The target is holo-[acyl-carrier-protein] synthase from Gammaproteobacteria.

Target sequence: MIVGTGIDLVQISRIEQVYEKRGERFASHVLHAAEFAEYEKSLYKGRLLAKRFAVKEAATKALGTGQARRVLLRHFYIQHDEHGKPLLMADGEADRLCKELGINSMHVSIADENEYAIASVILERSP

Starting minibinder: MEVLMFDPDGFEAIIEGDDLFILITMNSDGEINVRLLDDDEEDEEKVEKILKEAKKFAEKLLEEEEEEEEEEEQ

Structure prediction before any mutation:
């Protein structure tokens, strides 16, 4: 059963502007600690942040965020399987809310082209 | 309040106040939502105050955007 869906479209340069103004302080509010190794290696840090921002906003929308101030972007993180497929993970308040809603499967798709990043998230409760 | 990013087309903004990052969005019904990107603040009264200030700030930005559009049409 699908519990929620979310989509977010982000203009990459707008997130790059925030990164230019605030640097790693902003990055630490977008990224989970598990994502810092990838961030540190990236040649295009602002672009990476924009894609993660889009994913995490889509995930937050999929939860149905009347309580948006308690679910933080860094409560989500992306890992990859051995084929490079992104896997959406949660901890903190995001994980707590998922458990409260019976969500046990999270699906993510990410695409970017030129100026935009887009992310789609589907949250499921499977028997 | 300092504006770090503002997208008038979708009405989305990232602002900073009292060292807190605040995300401002507007849904399709025209409702402005504000939330913190920061979890370090434990003082709920300070959080509530800053979010109220951010919402007023966002409403002012929207009002000023509407006024500028009316003036350009005249």
């Amino acid at each position: 059963m699908i519990v929620g869906t979310g989509i977010d479209l982000v203009q990459i340069s707008r997130i790059e502007q925030v990164y230019e103004k605030r640097g790693e302080r902003f990055a630490s509010h977008v990224l989970h600690a598990a994502e810092f190794a990838e961030y540190e290696k990236s040649l295009y840090k602002g672009r990476l942040l924009a894609k993660r921002f889009a994913v995490k906003e889509a995930a937050t929308k999929a939860l149905g965020t009347g309580q948006a101030r308690r679910v933080l972007l860094r409560h989500f993180y992306i890992q990859h399987d051995e084929h490079g497929k992104p896997l959406l993970m949660a901890d903190g308040e995001a994980d707590r809310l998922c458990k409260e809603l019976g969500i046990n499967s999270m699906h993510v798709s990410i695409a970017d082209e030129n100026e935009y990043a887009i992310a789609s998230v589907i949250l499921e409760r499977s028997p | 309040m300092e504006v770090l990013m503002f997208d008038p087309d979708g009405f989305e903004a990232i602002i900073e106040g009292d060292d807190l990052f605040i995300l401002i969005t507007m849904n399709s019904d025209g409702e402005i939502n504000v939330r913190l990107l920061d979890d370090d603040e434990e003082d709920e009264e300070k959080v509530e105050k800053i979010l109220k200030e951010a919402k007023k700030f966002a409403e002012k930005l929207l009002e000023e955007e509407e006024e500028e559009e009316e003036e350009e049409e005249q």

Every structure and effect on binding below is a computed best guess, with nothing measured.

The first mutant is E16->S, in the binder's second strand, where the glutamate forms salt bridges with target R22 and R25. It may render the binder far less potent than the template, which is the starting design. No convincing bound arrangement emerges. Serine is short and neutral, so it presumably cannot satisfy the two arginines.

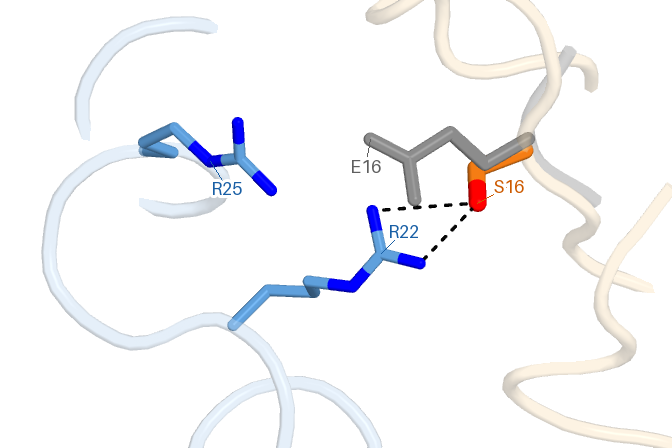
E16->S near target R22 and R25, with the old side chain in gray, the new one in orange and target residues in blue. Throughout, dashed lines are the polar contacts of just the one model drawn; a bond that most other predictions lack is treated as absent in the text.

On the same strand, E12->R replaces a glutamate that only grazes target F53. Assuming the binder acquires it, the complex is predicted to be more stable. The arginine pairs with target D8, hydrogen bonds to the backbone of target L9 and lies against F53, while binder I14 picks up target V18. A positive charge probably suits this acidic spot better than a negative one. This mutant becomes the template.

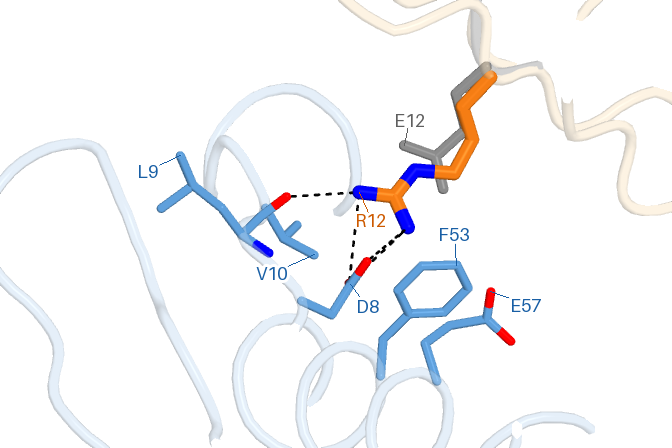
E12->R with target D8, L9, V10, F53 and E57.

Next, E2->Q and R35->S come together. Binder E2, in the first strand, has a salt bridge to target R22, and binder R35, in the fourth, has one to target E57. Following these mutations, the modelled complex is less stable. Q2 still hydrogen bonds to R22, but S35 makes no lasting contact, and binder L23 leaves target F53. The lost charge pairs are a plausible cause, though neither mutation can be blamed individually.

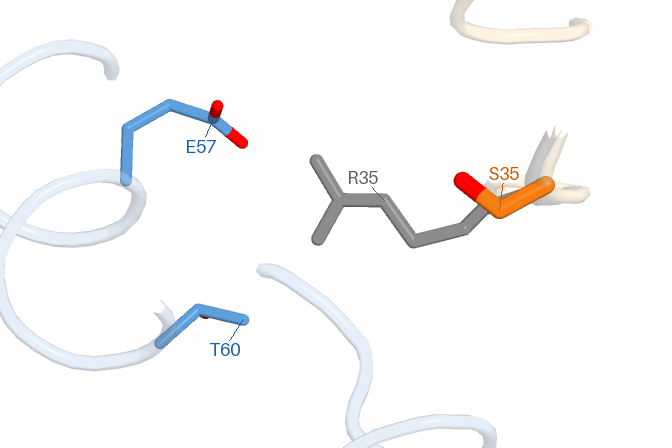
R35->S with target E57 and T60.

D19->E lengthens a binder loop residue that just brushes target R25. The prediction flags it as possibly making no difference to affinity. The glutamate's contact is just as marginal, so the extra reach seems to buy nothing, and the template keeps D19.

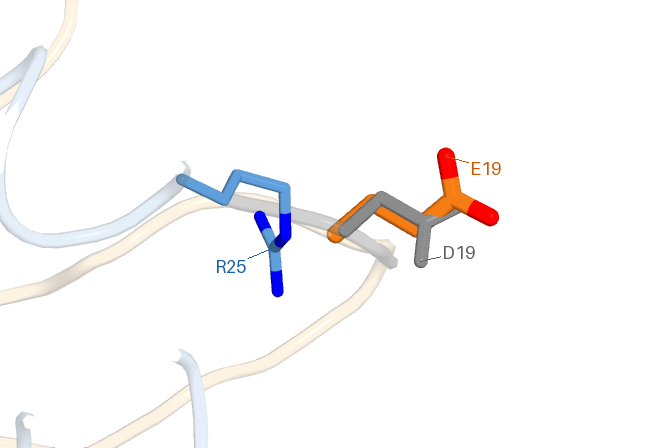
D19->E beside target R25.

E16->D shortens the binder side chain that bridges target R22 and R25. This mutant is predicted to be probably looser than the template. Aspartate keeps both salt bridges and also rests against R22, so the contacts alone don't explain the loss. Taken with the serine mutant, it suggests that charge does much of the work and glutamate's length gives a better geometry.

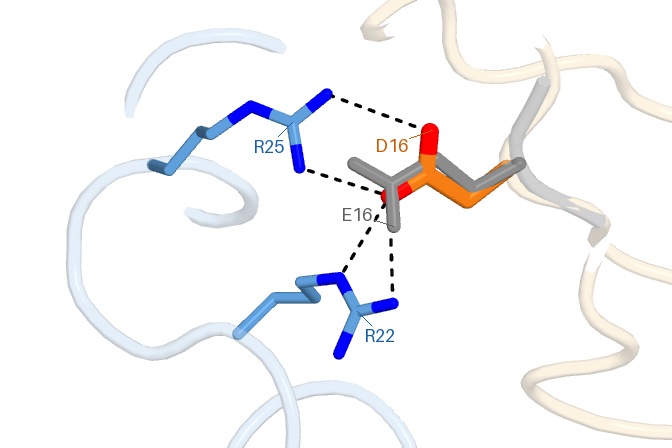
E16->D with target R22 and R25.

I14->V trims a second-strand residue that sits against target V18, F26 and F53. Introduced into the binder, it gives a computed affinity that is about conserved. Valine keeps V18 but no longer reaches either phenylalanine, so those contacts appear dispensable here. I14 stays in the template.

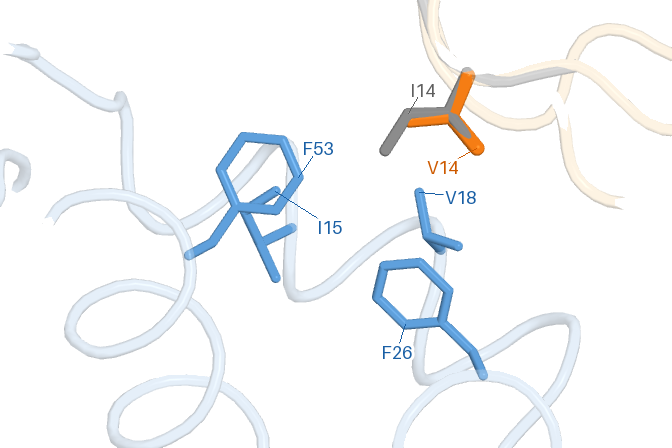
I14->V among target I15, V18, F26 and F53.

In the first strand, M5->H replaces a methionine lying across target R14 and V18. It may render the binder much less potent than the template. The prediction cannot place this mutant on the target reliably. A stiff, polar ring is probably a poor substitute for a flexible, greasy chain against a valine and the aliphatic stem of an arginine.

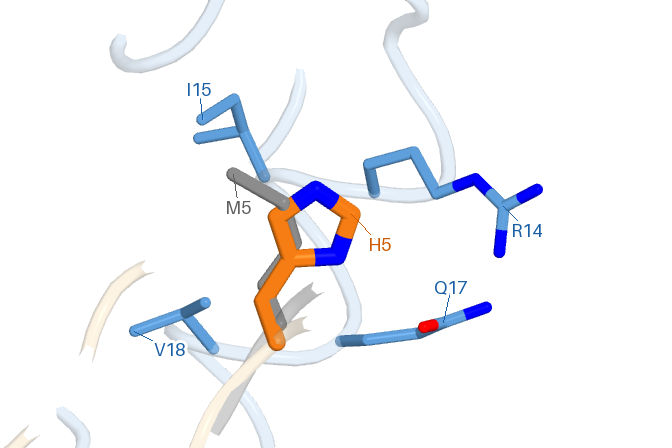
M5->H with target R14, I15, Q17 and V18.

G10->Q adds a side chain to a binder loop position that has no consistent target contact. With this mutation, the complex is expected to be more stable. The glutamine hydrogen bonds to the backbone of target L9, and binder R12 gains a salt bridge with target E57. The amide may anchor the loop and help position the nearby arginine. The template now carries Q10 and R12.

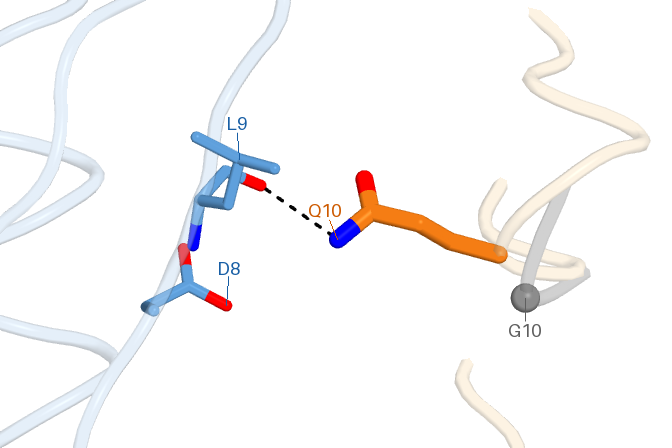
G10->Q beside target D8 and L9.

F6->I changes a first-strand residue whose only link to the target is a backbone hydrogen bond with R14. Following the mutation, the modelled complex is much less stable. That bond survives, but binder Q10 trades its hydrogen bond to target L9 for simple contact, and binder R12 loses target F53 and E57. Binder E16 also settles against target R22. The effect looks indirect: the phenylalanine may support the part of the binder that presents Q10 and R12.

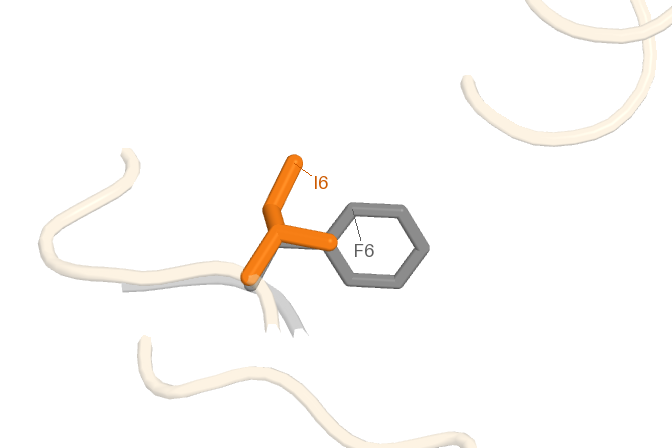
F6->I, with no target residue near enough to draw.

A58->T is in the binder's helix, where the alanine has no regular contact with the target. The computed flag here is a possible affinity loss. Threonine stays clear of the target too, and the only new contact is binder E16 against target R22, which doesn't explain the result. Perhaps the beta-branched side chain suits the helix less well.

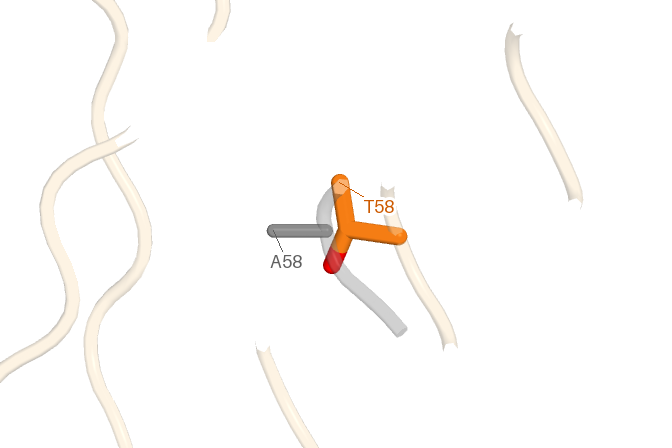
A58->T, with no target residue within drawing range.

M5->Y returns to the binder methionine that covers target R14 and V18. It is flagged in the prediction as probably looser than the template. Tyrosine keeps both partners and adds target I15, but binder L4 loses its backbone hydrogen bond to target K21, and binder I14 loses target V18. Both rings tried here fare worse than methionine, suggesting that a slim, flexible chain lets the strand seat properly.

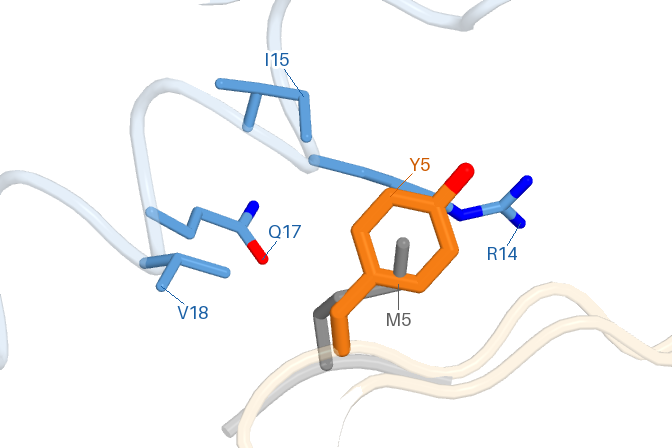
M5->Y with target R14, I15, Q17 and V18.

D19->F puts an aromatic ring in place of the loop aspartate that skims target R25. The binder's predicted affinity is essentially conserved. F19 hydrogen bonds to R25 through its backbone, and binder L4 gains side-chain contact with target K21. With aspartate, glutamate and phenylalanine all comparable, this side chain seems to matter little, and the template is unchanged.

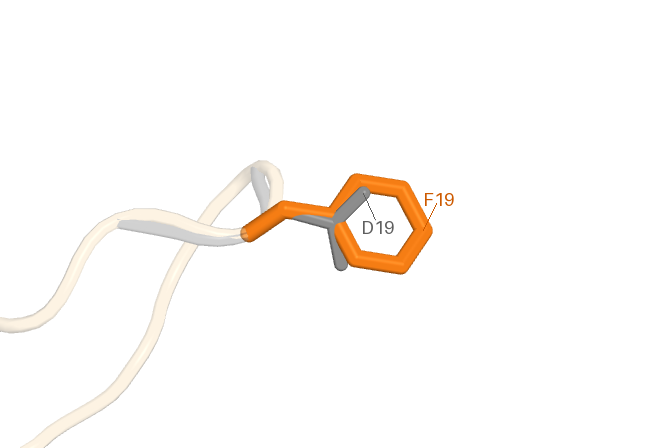
D19->F, with no target residue close enough to be shown.

F21->W enlarges a third-strand residue nestled among target R22, R25, F26 and H29. It may leave the binder about as potent as the template. Tryptophan keeps all four and adds target V18, while binder V3 and L36 pick up target K21 and R70, respectively. However, binder I14 loses V18, and binder L37 and D38 stop leaning on H29. The gains and losses plausibly cancel, and F21 is retained.

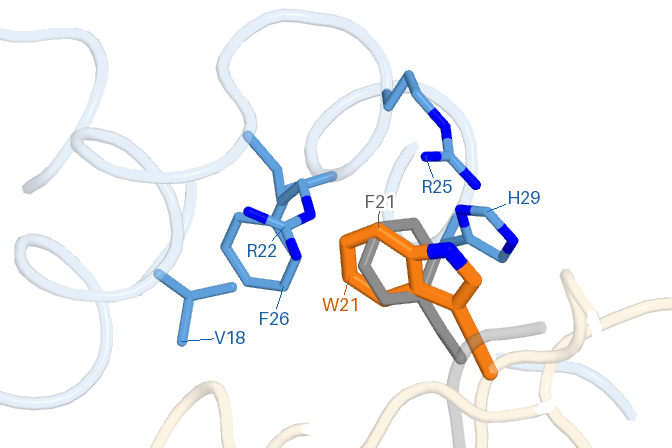
F21->W among target V18, R22, R25, F26 and H29.

Q10->Y replaces the loop glutamine that hydrogen bonds to the backbone of target L9. Assuming the binder acquires it, the complex should be far less stable, according to the prediction. Tyrosine rests against L9 without that bond, and binder R12 no longer sits near the like-charged target K61, which evidently doesn't compensate. Glycine also lacks the bond, so the size of the loss suggests that the ring's bulk is an added problem.

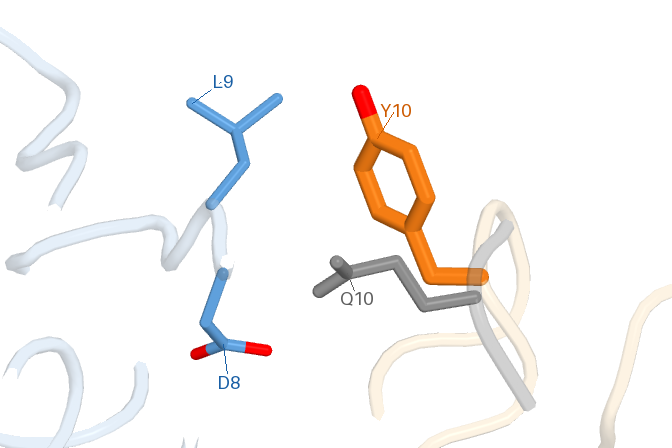
Q10->Y beside target D8 and L9.

R12->M changes the binder arginine that pairs with target D8 and E57, bonds to the L9 backbone and touches F53, all while sitting near the positive K61. Following this mutation, the computed complex is less stable. Methionine keeps only F53. Since glutamate also trails arginine here, the positive, hydrogen-bonding tip is probably what counts, and it seems to outweigh any repulsion from K61.

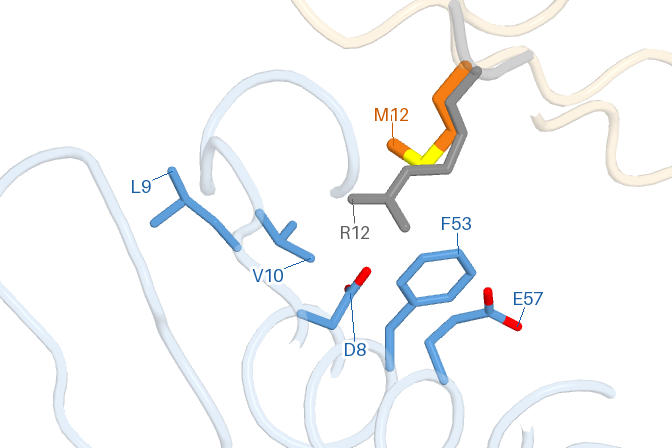
R12->M with target D8, L9, V10, F53 and E57.

F21->Q swaps the binder ring between target R22, R25, F26 and H29 for an amide. The prediction flags a possible affinity loss. Glutamine touches and hydrogen bonds to H29 but gives up the other three, and binder R12 loses its bridge to target E57. One polar bond apparently cannot replace the broad nonpolar surface that phenylalanine or tryptophan supplies.

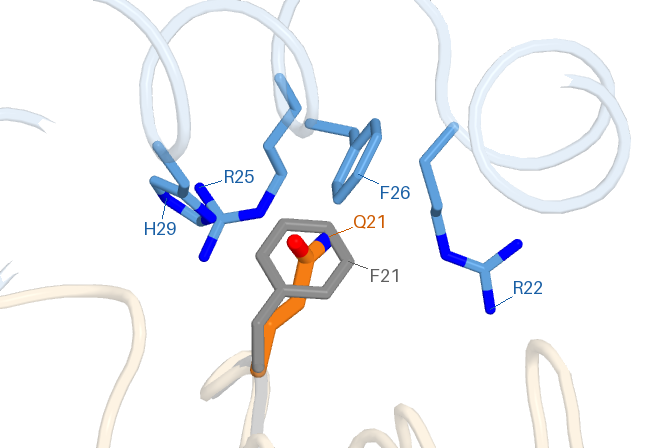
F21->Q with target R22, R25, F26 and H29.

D38->T alters a binder loop aspartate that lies against target H29, hydrogen bonds to it and forms a salt bridge with target R74. Its predicted binding is probably indistinguishable from the template's. Threonine stays against H29 without either polar interaction, binder L37 slips off H29, and binder E16 leans onto target R22. The aspartate's bonds seem to contribute little overall, perhaps because water competes for them. The mutation is not carried forward.

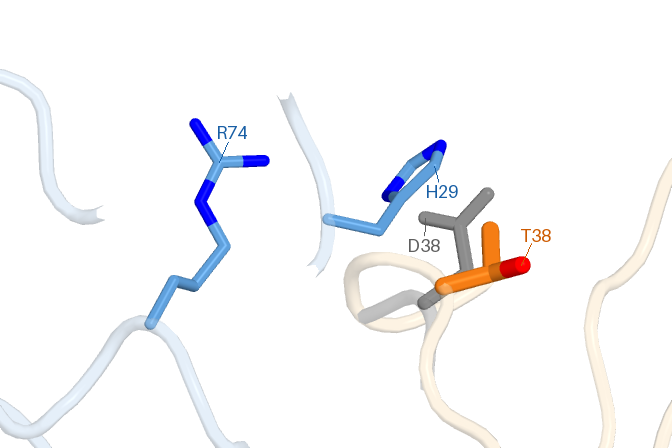
D38->T with target H29 and R74.

Another mutant combines G17->K and D38->Q. Binder G17, in the second strand, has no persistent target contact, while D38 engages target H29 and R74. Introduced together, they give an improved predicted affinity. K17 makes no lasting contact either, and Q38 only rests against H29. Binder E16 gains contact with target R22, binder L37 leaves H29, and binder R12 is no longer close to target K61. Easing that repulsion could help, as could replacing a strand glycine, but neither mutation is tested alone and the contacts don't settle it. Both enter the template.

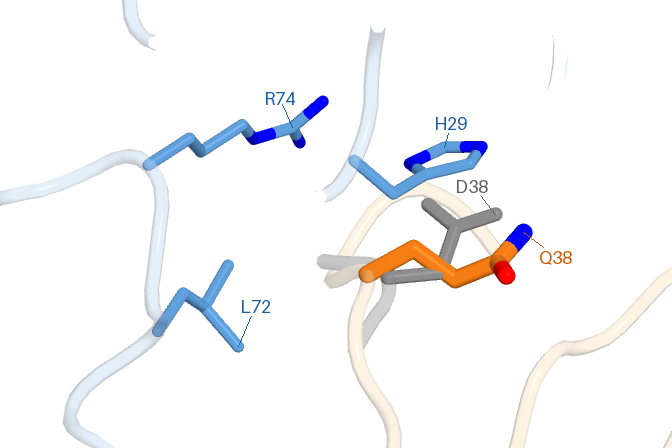
D38->Q with target H29, L72 and R74.

F6->I and F21->M are then paired. Binder F6 has its backbone bond to target R14, and binder F21 contacts target R22, R25, F26 and H29. The pair may render the binder less potent than the template. I6 keeps the backbone bond, M21 holds all its partners except R25, and binder L37 regains H29. F6->I is a suspect, given its large predicted loss on an earlier template, but this loss is milder and methionine's share is unknown.

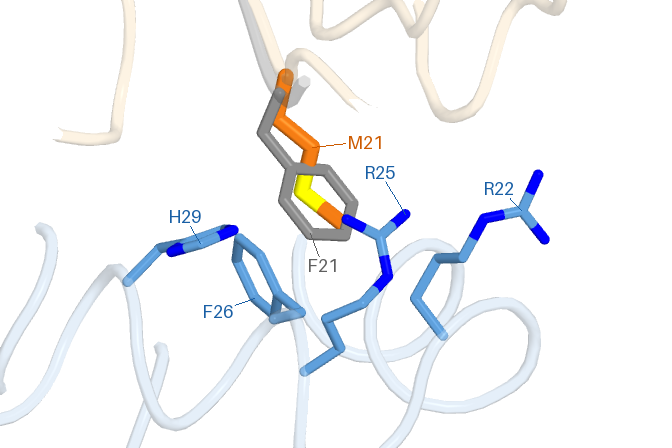
F21->M with target R22, R25, F26 and H29.

The best design overall carries G10->Q, E12->R, G17->K and D38->Q. It is predicted to bind far better than the starting design, with a confidently modelled interface.

Final sequence: MEVLMFDPDQFRAIIEKDDLFILITMNSDGEINVRLLQDDEEDEEKVEKILKEAKKFAEKLLEEEEEEEEEEEQ

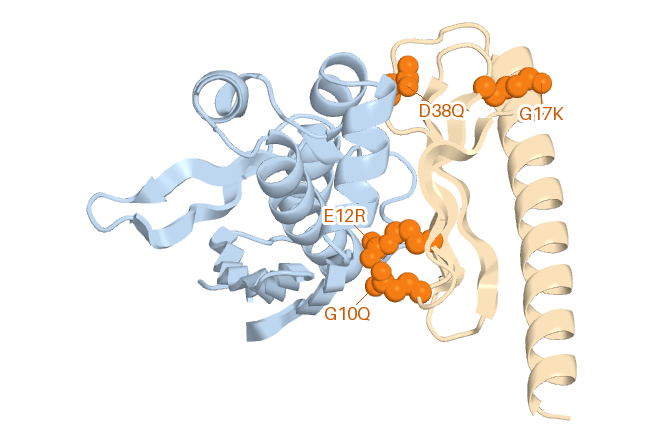
The final complex, with the target in pale blue, the binder in pale orange and the side chains that differ from the start as orange spheres.

For this target, the predictions favor charges matched to two different patches. Target R22 and R25 call for an acid at binder position 16, preferably glutamate. Target D8 and E57 call for arginine at binder position 12, with glutamine at position 10 joining it in bonding to the target's L9 backbone. Binder E2 and R35 add salt bridges that look worth keeping, although they are only tested together.

The preferred nonpolar contacts are a flexible methionine at binder position 5, against target R14 and V18, and an aromatic ring at position 21, against target R22, R25, F26 and H29. Binder F6 and A58 are best retained, even though their side chains stay off the target. Binder position 14 tolerates valine, position 19 accepts quite different residues, and position 38 needs no charge, with K17 and Q38 favored as a pair.

In the binder, the predictions argue against rings at positions 5 and 10, a shortened or neutral side chain at 16, loss of the positive charge at 12, and a polar amide at 21.